# Fitting an antibody to a helix and loop of a monooxygenase

This site on the antibiotic biosynthesis monooxygenase from Peptoniphilus mixes exposed hydrophobic side chains with charges of both signs, along helices and an adjoining loop. A binder has to cover the greasy surface while finding partners for any polar groups it takes out of water.

Target sequence: MKFFTRKILTKENYNKALELLKELRDKSRLEQGCIYYDLYSDVDSPYTIIINEEWENLEFQQKHTQSEHFKRIVPLVAELVKEKSPLIRFDELKEIK

Starting antibody Fv: VH: QVQLVQSGAEVKKPGSSVKVSCKASGGTFSDYIISWVRQAPGQGLEWMGWISIGYGITNYAQKFQGRVIITADESSNTAYMELNSLKSEDTAVYYCAKVDYDFDPDTGGGPTLTFAIWGQGTMVTVSS VL: DIVLTQTPLSLPVSLGDQASISCRSSQSVQYGAGNAFLHWYLQKPGQSPKLLIYKASNRASGVPDRFSGSGSGTDFTLKISRVEAEDLGVYFCSQDYQSSSRTFGAGTKLELK

Folding the sequences together gives this model.
Amino acid sequence: MKFFTRKILTKENYNKALELLKELRDKSRLEQGCIYYDLYSDVDSPYTIIINEEWENLEFQQKHTQSEHFKRIVPLVAELVKEKSPLIRFDELKEIK
Amino acid sequence: QVQLVQSGAEVKKPGSSVKVSCKASGGTFSDYIISWVRQAPGQGLEWMGWISIGYGITNYAQKFQGRVIITADESSNTAYMELNSLKSEDTAVYYCAKVDYDFDPDTGGGPTLTFAIWGQGTMVTVSS
Amino acid sequence: DIVLTQTPLSLPVSLGDQASISCRSSQSVQYGAGNAFLHWYLQKPGQSPKLLIYKASNRASGVPDRFSGSGSGTDFTLKISRVEAEDLGVYFCSQDYQSSSRTFGAGTKLELK
């Protein structure tokens, strides 16, 4: 199960959100069922952080959303964003040629 | 249960500053986000800013940027809002509120952030 | 910033009446067909605001079922099926779609005729 989201920030909030998301990444990578949890910049959208994550199955991702670090960090990042952005799930995105 | 108790009413002169306290009880204070909202007499609600207690991260509404300072003291479970360079227009009741979130992974919309728990309010009167 | 426009600003009622309050946003507070980031608060006389409805239609804990919320996109409604004395006060809508620029409606005063 692969997931993608963007965190669209203001200039003022970018570094604050980045530090929080680095902690979320590091702790999420230690969870059972986490295949990867990576942060990227967006070359065309300044102050946007991209989260790309993969979990072995939906159950592990659901456990991730109930974790202590998720419940502590995600609301803070949500308070820092310029606007809401969806979490996109890629159930059928595999193996496109 | 989480409760928020604010400091008493204050009368201030223009050009001075006010610092309102918000003491939390119940729960784990370091996990809280405390938001500040004001209400001028007979007027609506105006969001001022917030602090993450555990991280010390703040964010201020643009209208108050440069005049408001939001802080916290974890040892006393108390958040503070300081408003500088007071004007008569700053006469209002000032509220602290604890931010609660709701997250539904099935809808993909991200967290919803509301104010479920409020302090009792602090009247600040600015007059010459 | 997202402007929330409430109508009416004053709503005189008799106890037992049905009441309806509108909130319109200057832009969508909903992403696609997902959750609306629109909430309702009640401020009773001399009291702090209290959360009534979150995500347009969900009642907060302890809120009686005579309160219901509906709407999507830019148009939202709060209904009270039978007004009781404890329901009197000022109702505010609020959005957190732009949480770093959070805004409130001007309020609707529910008062006795």

Every complex here is a computed model, and every outcome is a prediction drawn from such models rather than a measurement. H: and L: mark the binder's heavy and light chains, each numbered sequentially, and unprefixed residues belong to the target. Each step applies several mutations to the incumbent, the best design so far.

## CDR-H2 on the helices, CDR-L1 on the loop

Step 1 puts aspartate in place of H:Tyr55, tyrosine in place of L:Phe37 and lysine in place of L:Arg102. Predicted affinity is lower. H:Tyr55 lies against Leu20, Arg72 and Leu76 and hydrogen-bonds to Glu23 and Arg72, whereas aspartate offers only a salt bridge to Arg72. Both light-chain positions keep their contacts, so the lost ring is a plausible cause.

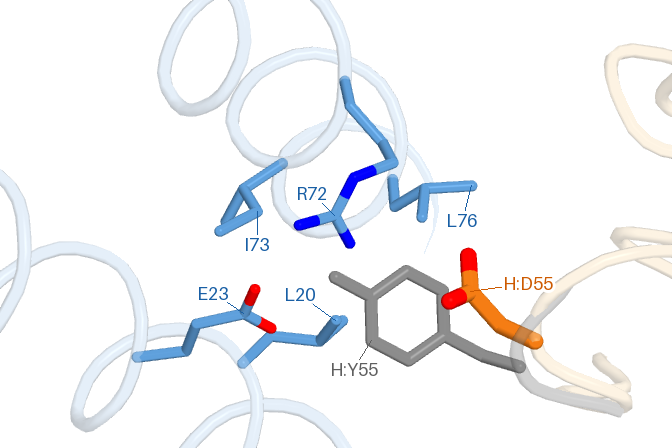
Aspartate (orange) in place of H:Tyr55 (gray), with target residues Leu20, Glu23, Arg72 and Leu76 in blue. The close-ups each come from a single predicted structure, whose polar contacts are dashed; the discussion ignores those that don't recur across predictions.

Step 2 tries isoleucine in place of H:Val99, aspartate in place of L:Tyr31, tyrosine in place of L:Phe37 and alanine in place of L:Ser101. This is expected to be a much stronger binder and becomes the incumbent. Isoleucine presses against Glu79, which valine only grazes. L:Asp31 and L:Tyr37 retain contact with Pro86 and Lys84 respectively, while L:Ala101 stays off the target. Nearby, L:Ala33 reaches Pro86 and L:Ser99 bonds to Lys84. The fit seems closer, though no single mutation can take the credit.

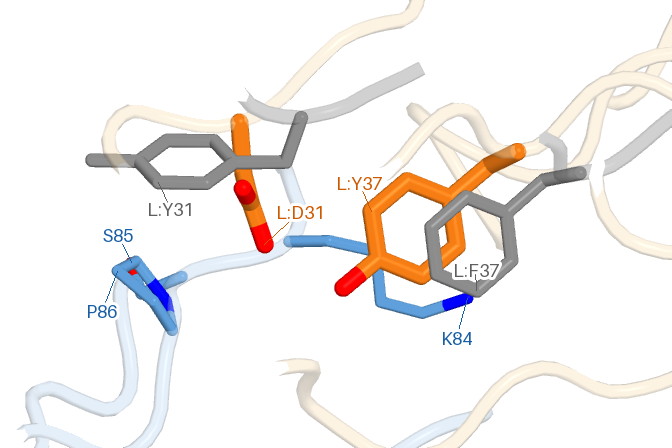
Aspartate in place of L:Tyr31 and tyrosine in place of L:Phe37, beside Lys84, Ser85 and Pro86.

Step 3 brings glutamine in place of H:Tyr55, phenylalanine in place of H:Tyr101 and serine in place of L:Gly32. The set is predicted to be harmless, without displacing the incumbent. Glutamine keeps only the Leu76 contact, phenylalanine trades Lys71 for Phe70 and Val74, and serine hardly meets Pro86. New hydrogen bonds from H:Asn59 and L:Ser100 may offset the losses.

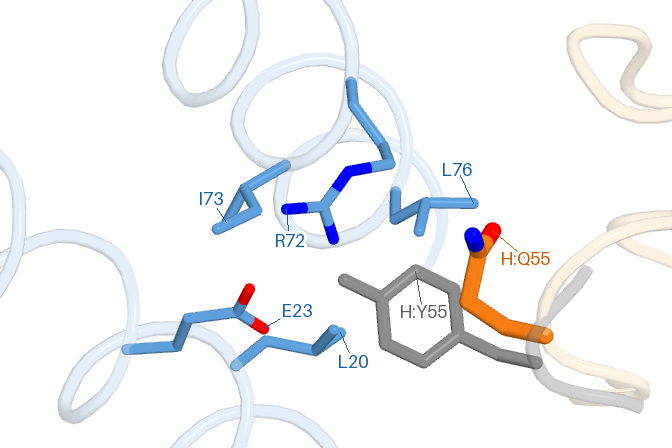
Glutamine in place of H:Tyr55, with Leu20, Glu23, Arg72 and Leu76.

Step 4 puts phenylalanine in place of H:Tyr55, glycine in place of H:Ile99, arginine in place of L:Tyr37 and glutamine in place of L:Ser99. Predicted affinity is far lower. Phenylalanine covers the helices but lacks tyrosine's hydrogen bonds, glycine abandons Glu79, and glutamine loses serine's bonds to Ala78 and Lys84. Arginine sits near Lys84, probably repelling it, and the antibody shifts.

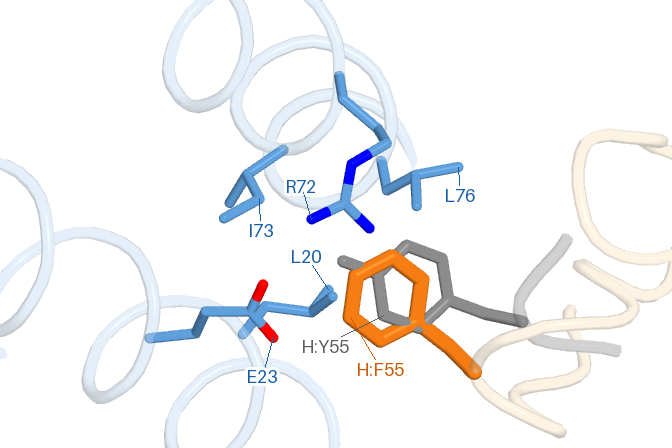
Phenylalanine in place of H:Tyr55, among Leu20, Glu23, Arg72, Ile73 and Leu76.

## CDR-H3 around Pro75 and Glu79

Step 5 introduces methionine in place of H:Gly109, asparagine in place of H:Gly110, tryptophan in place of H:Leu113 and methionine in place of L:Ser99. A much weaker binder is expected. The former glycines gain contacts, but tryptophan keeps only Glu79 from leucine's patch of Pro75, Ala78 and Glu79, and L:Met99 loses serine's hydrogen bonds. The binder moves, and CDR-H3 backbone bonds to Lys84 and Leu87 disappear, suggesting too much bulk.

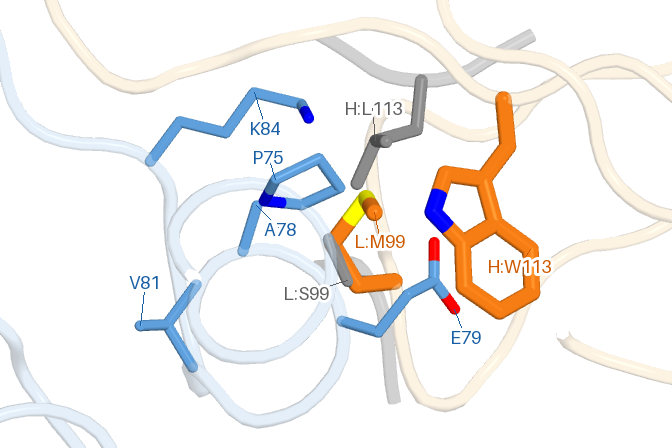
Methionine in place of L:Ser99 and tryptophan in place of H:Leu113, near Pro75, Ala78, Glu79 and Lys84.

Step 6 tries asparagine in place of H:Leu113, serine in place of L:Asn58 and proline in place of L:Ser100. The combination is predicted to be helpful and is carried forward. Where leucine simply packs, asparagine hydrogen-bonds to Glu79 and the Pro75 backbone, plausibly satisfying polar groups that binding covers. Neither new light-chain residue holds a contact, but CDR-L3 exchanges some bonds, with L:Gln98 now engaging Glu83 and L:Ser99 the Lys82 backbone. Proline may therefore contribute through loop shape.

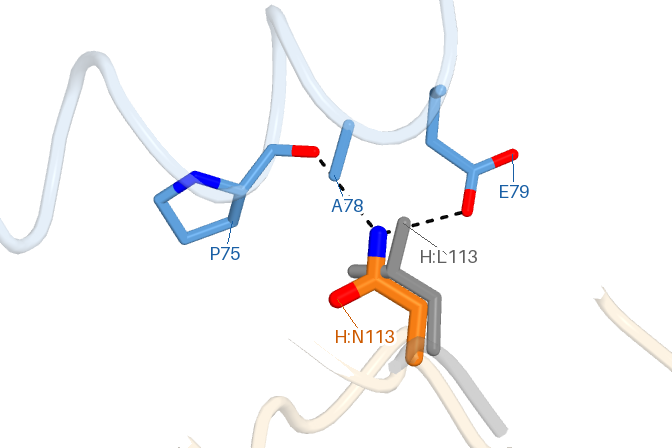
Asparagine in place of H:Leu113, with Pro75, Ala78 and Glu79.

Step 7 puts asparagine in place of H:Phe103, aspartate in place of H:Gly110, arginine in place of H:Asn113 and glutamate in place of L:Asp31. Predicted affinity is much lower. Salt bridges form to Lys7 and Glu79, but arginine loses the Pro75 bond and approaches the like-charged Lys84. Phenylalanine's packing against Thr65, Phe70 and Leu87 goes, and L:Glu31 leaves Pro86 for Lys84. The new ion pairs apparently cannot repay these costs.

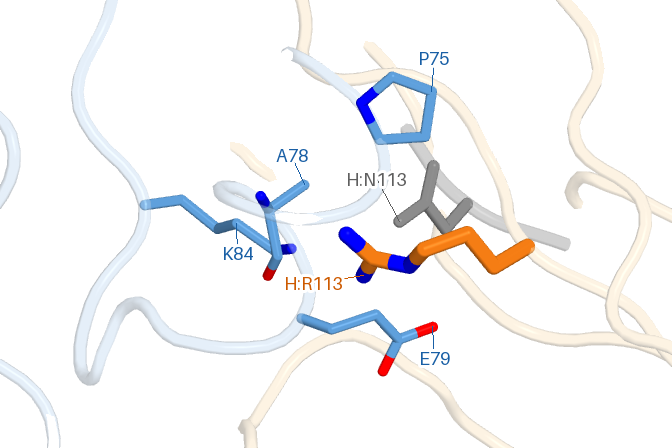
Arginine in place of H:Asn113, with Pro75, Ala78, Glu79 and Lys84.

Step 8 brings leucine in place of H:Phe103, tyrosine in place of H:Asn113 and tyrosine in place of L:Asp31. Together they are predicted to be very harmful. Leucine reaches only Phe70, and H:Tyr113 keeps the hydrogen bond to Pro75 but not that to Glu79. Although L:Tyr31 spreads along Lys84 to Pro86, the antibody is displaced and loses its backbone bond to Leu87, perhaps to accommodate the rings.

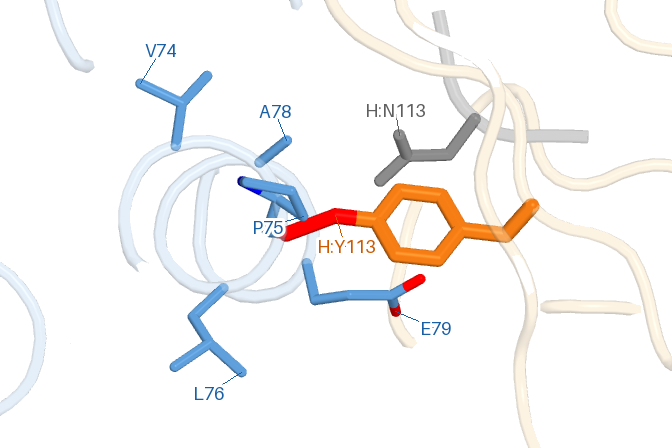
Tyrosine in place of H:Asn113, near Val74, Pro75, Ala78 and Glu79.

Step 9 combines glutamine in place of H:Tyr55, isoleucine in place of H:Gly109, phenylalanine in place of H:Asn113 and asparagine in place of L:Asp31. This is expected to be a far weaker binder. Phenylalanine replaces hydrogen bonds with packing, L:Asn31 lets go of Pro86, and isoleucine finds no lasting partner. Glutamine again holds only Leu76, but it is tolerated in step 3, so suspicion falls more on the other mutations.

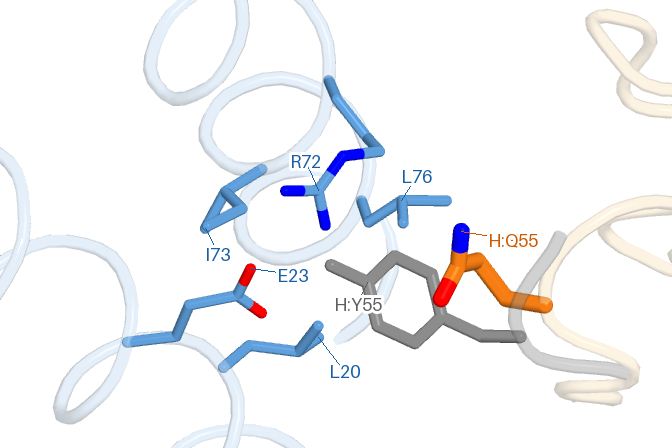
Glutamine in place of H:Tyr55, beside Leu20, Arg72 and Leu76.

## The CDR-H3 tip and CDR-L3

Step 10 puts glutamate in place of H:Asp106, proline in place of H:Gly110, valine in place of H:Pro111 and serine in place of L:Gly32. Predicted affinity is about the same, and the incumbent stays. Valine reproduces the contacts with Val74 and Ala78 and the backbone bond to Lys84. The other positions are peripheral, and losing the bond from H:Gly108 to Leu87 has no evident net cost.

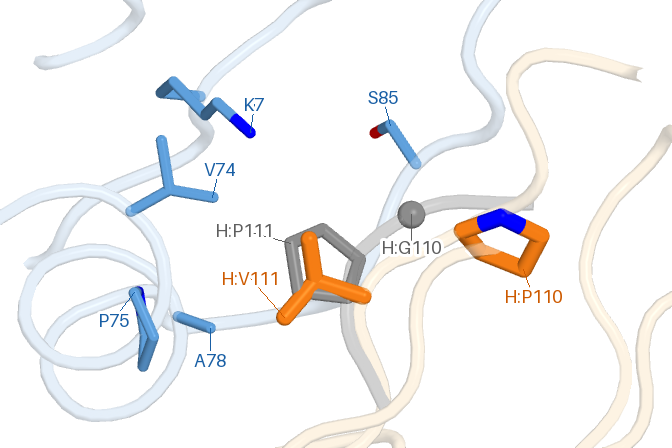
Valine in place of H:Pro111 and proline in place of H:Gly110, near Val74, Ala78 and Ser85.

Step 11 tries leucine in place of H:Pro105, arginine in place of L:Tyr97, asparagine in place of L:Ser99 and leucine in place of L:Arg102. These are predicted to be harmless overall and are not kept. H:Leu105 swaps Gln61 for Phe3 and Leu87, arginine pairs with Glu83, and asparagine adds bonds to the Ala78 and Glu79 backbone. These gains may balance the lost salt bridge from L:Arg102 to Glu79.

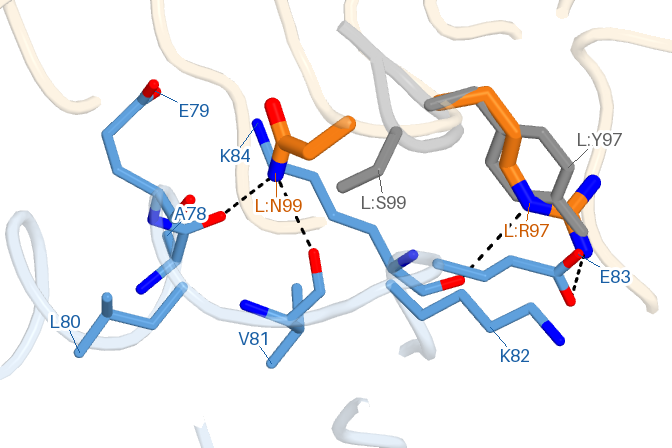
Asparagine in place of L:Ser99 and arginine in place of L:Tyr97, along Ala78 to Lys84.

Step 12 introduces glutamine in place of H:Trp50, leucine in place of H:Gly108, lysine in place of H:Gly109 and valine in place of H:Pro111. A weaker binder is expected. Glutamine preserves the Glu79 hydrogen bond but uncovers Leu76 and Leu80. Leucine touches Arg89 while losing the Leu87 backbone bond, and lysine only brushes Leu87. Since valine behaves as in step 10, the missing indole or glycines are likelier causes.

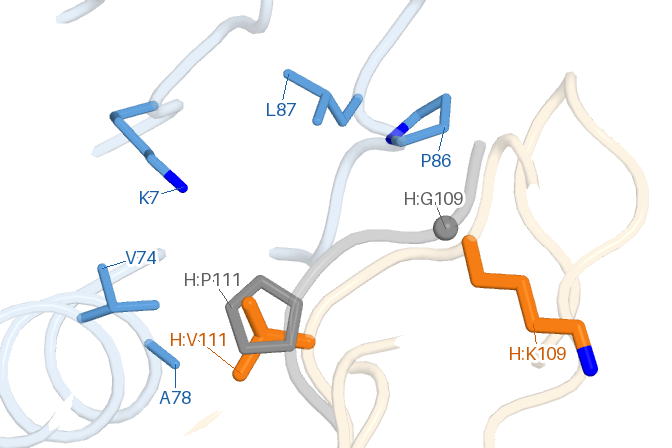
Valine in place of H:Pro111 and lysine in place of H:Gly109, with Val74, Ala78, Pro86 and Leu87.

Step 13 puts isoleucine in place of H:Pro111, alanine in place of H:Asn113, serine in place of L:Gly32 and phenylalanine in place of L:Tyr37. The set is predicted to be harmful. Isoleucine still covers Val74, and the light-chain contacts change little. Alanine loses asparagine's bonds to Pro75 and Glu79, and H:Trp50 also stops bonding to Glu79, which may leave that carboxylate poorly satisfied.

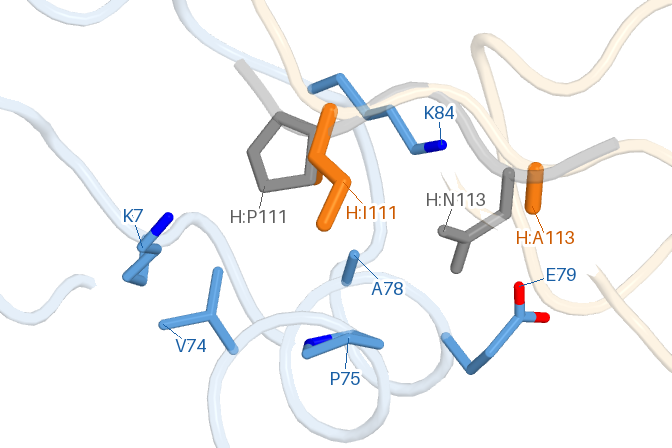
Isoleucine in place of H:Pro111 and alanine in place of H:Asn113, near Val74, Pro75 and Glu79.

Step 14 brings lysine in place of H:Asp31, leucine in place of H:Pro111, glycine in place of H:Ala116 and asparagine in place of L:Arg102. Predicted affinity is higher, making this the incumbent. Lysine rests against Glu68, plausibly relieving repulsion between two acids. Leucine gives up Ala78 but keeps Val74 and the Lys84 bond, asparagine turns the Glu79 salt bridge into a hydrogen bond, and glycine stays clear of the target. Their individual contributions are unresolved.

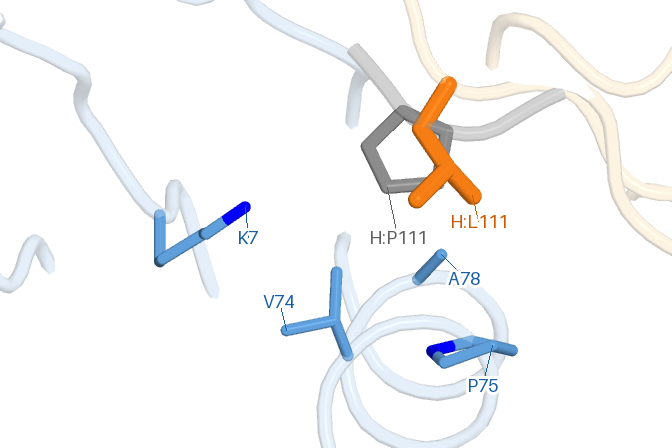
Leucine in place of H:Pro111, with Lys7, Val74, Pro75 and Ala78.

Step 15 tries tyrosine in place of H:Ile33, isoleucine in place of H:Gly108 and aspartate in place of H:Leu111. This is expected to be a much weaker binder. Tyrosine adds Pro75 packing and a bond to the Arg72 backbone, while isoleucine merely skims the target. Aspartate keeps the Lys84 backbone bond but loses Val74, probably a poor neighbour for a charge. H:Lys31 also parts from Glu68.

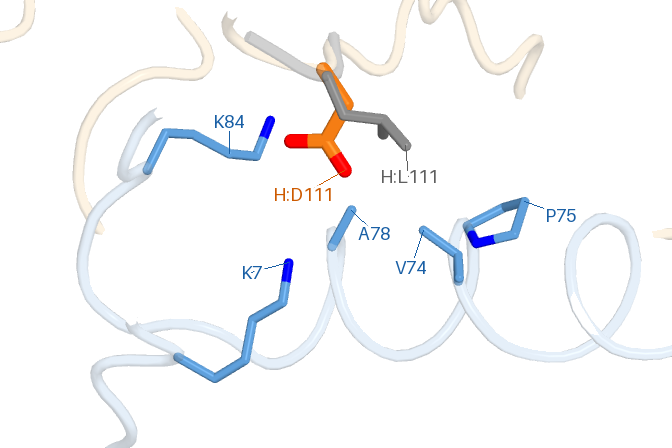
Aspartate in place of H:Leu111, with Val74, Ala78 and Lys84.

## The interface as a whole

The best design comes from step 14, carries the mutations of steps 2, 6 and 14, and is expected to be a far stronger binder than the start.

Its sequence: VH: QVQLVQSGAEVKKPGSSVKVSCKASGGTFSKYIISWVRQAPGQGLEWMGWISIGYGITNYAQKFQGRVIITADESSNTAYMELNSLKSEDTAVYYCAKIDYDFDPDTGGGLTNTFGIWGQGTMVTVSS VL: DIVLTQTPLSLPVSLGDQASISCRSSQSVQDGAGNAYLHWYLQKPGQSPKLLIYKASSRASGVPDRFSGSGSGTDFTLKISRVEAEDLGVYFCSQDYQSPANTFGAGTKLELK

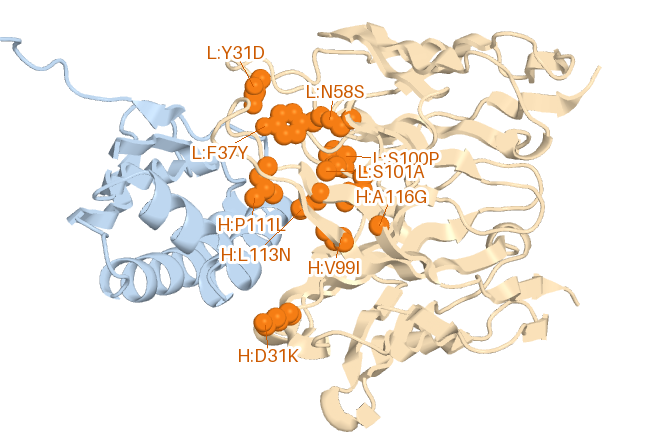
The whole final complex, with the target pale blue, the binder pale orange and side chains that differ from the start as orange spheres.

The predictions favor aromatic cover on the helices: H:Trp50 over Leu76 and Leu80, H:Phe103 at Phe70, and H:Tyr55 between Leu20 and Arg72, though glutamine can substitute there in one setting. Beside Val74, they favor a nonpolar residue such as H:Leu111. Around Glu79, they favor packing from H:Ile99 and compact hydrogen bonding from H:Asn113, while a salt bridge appears dispensable. Glu68 seems better matched by H:Lys31 than by an acid. Along the target's loop, L:Asp96 and L:Tyr37 hold Lys84, L:Asp31 meets Pro86, and both CDR3 loops supply backbone bonds.

Because the mutations come in groups, the warnings are also inferences. The predictions disfavor bulky replacements for H:Asn113, large side chains at H:Gly108 and H:Gly109, an acid beside Val74 and positive charge near Lys84.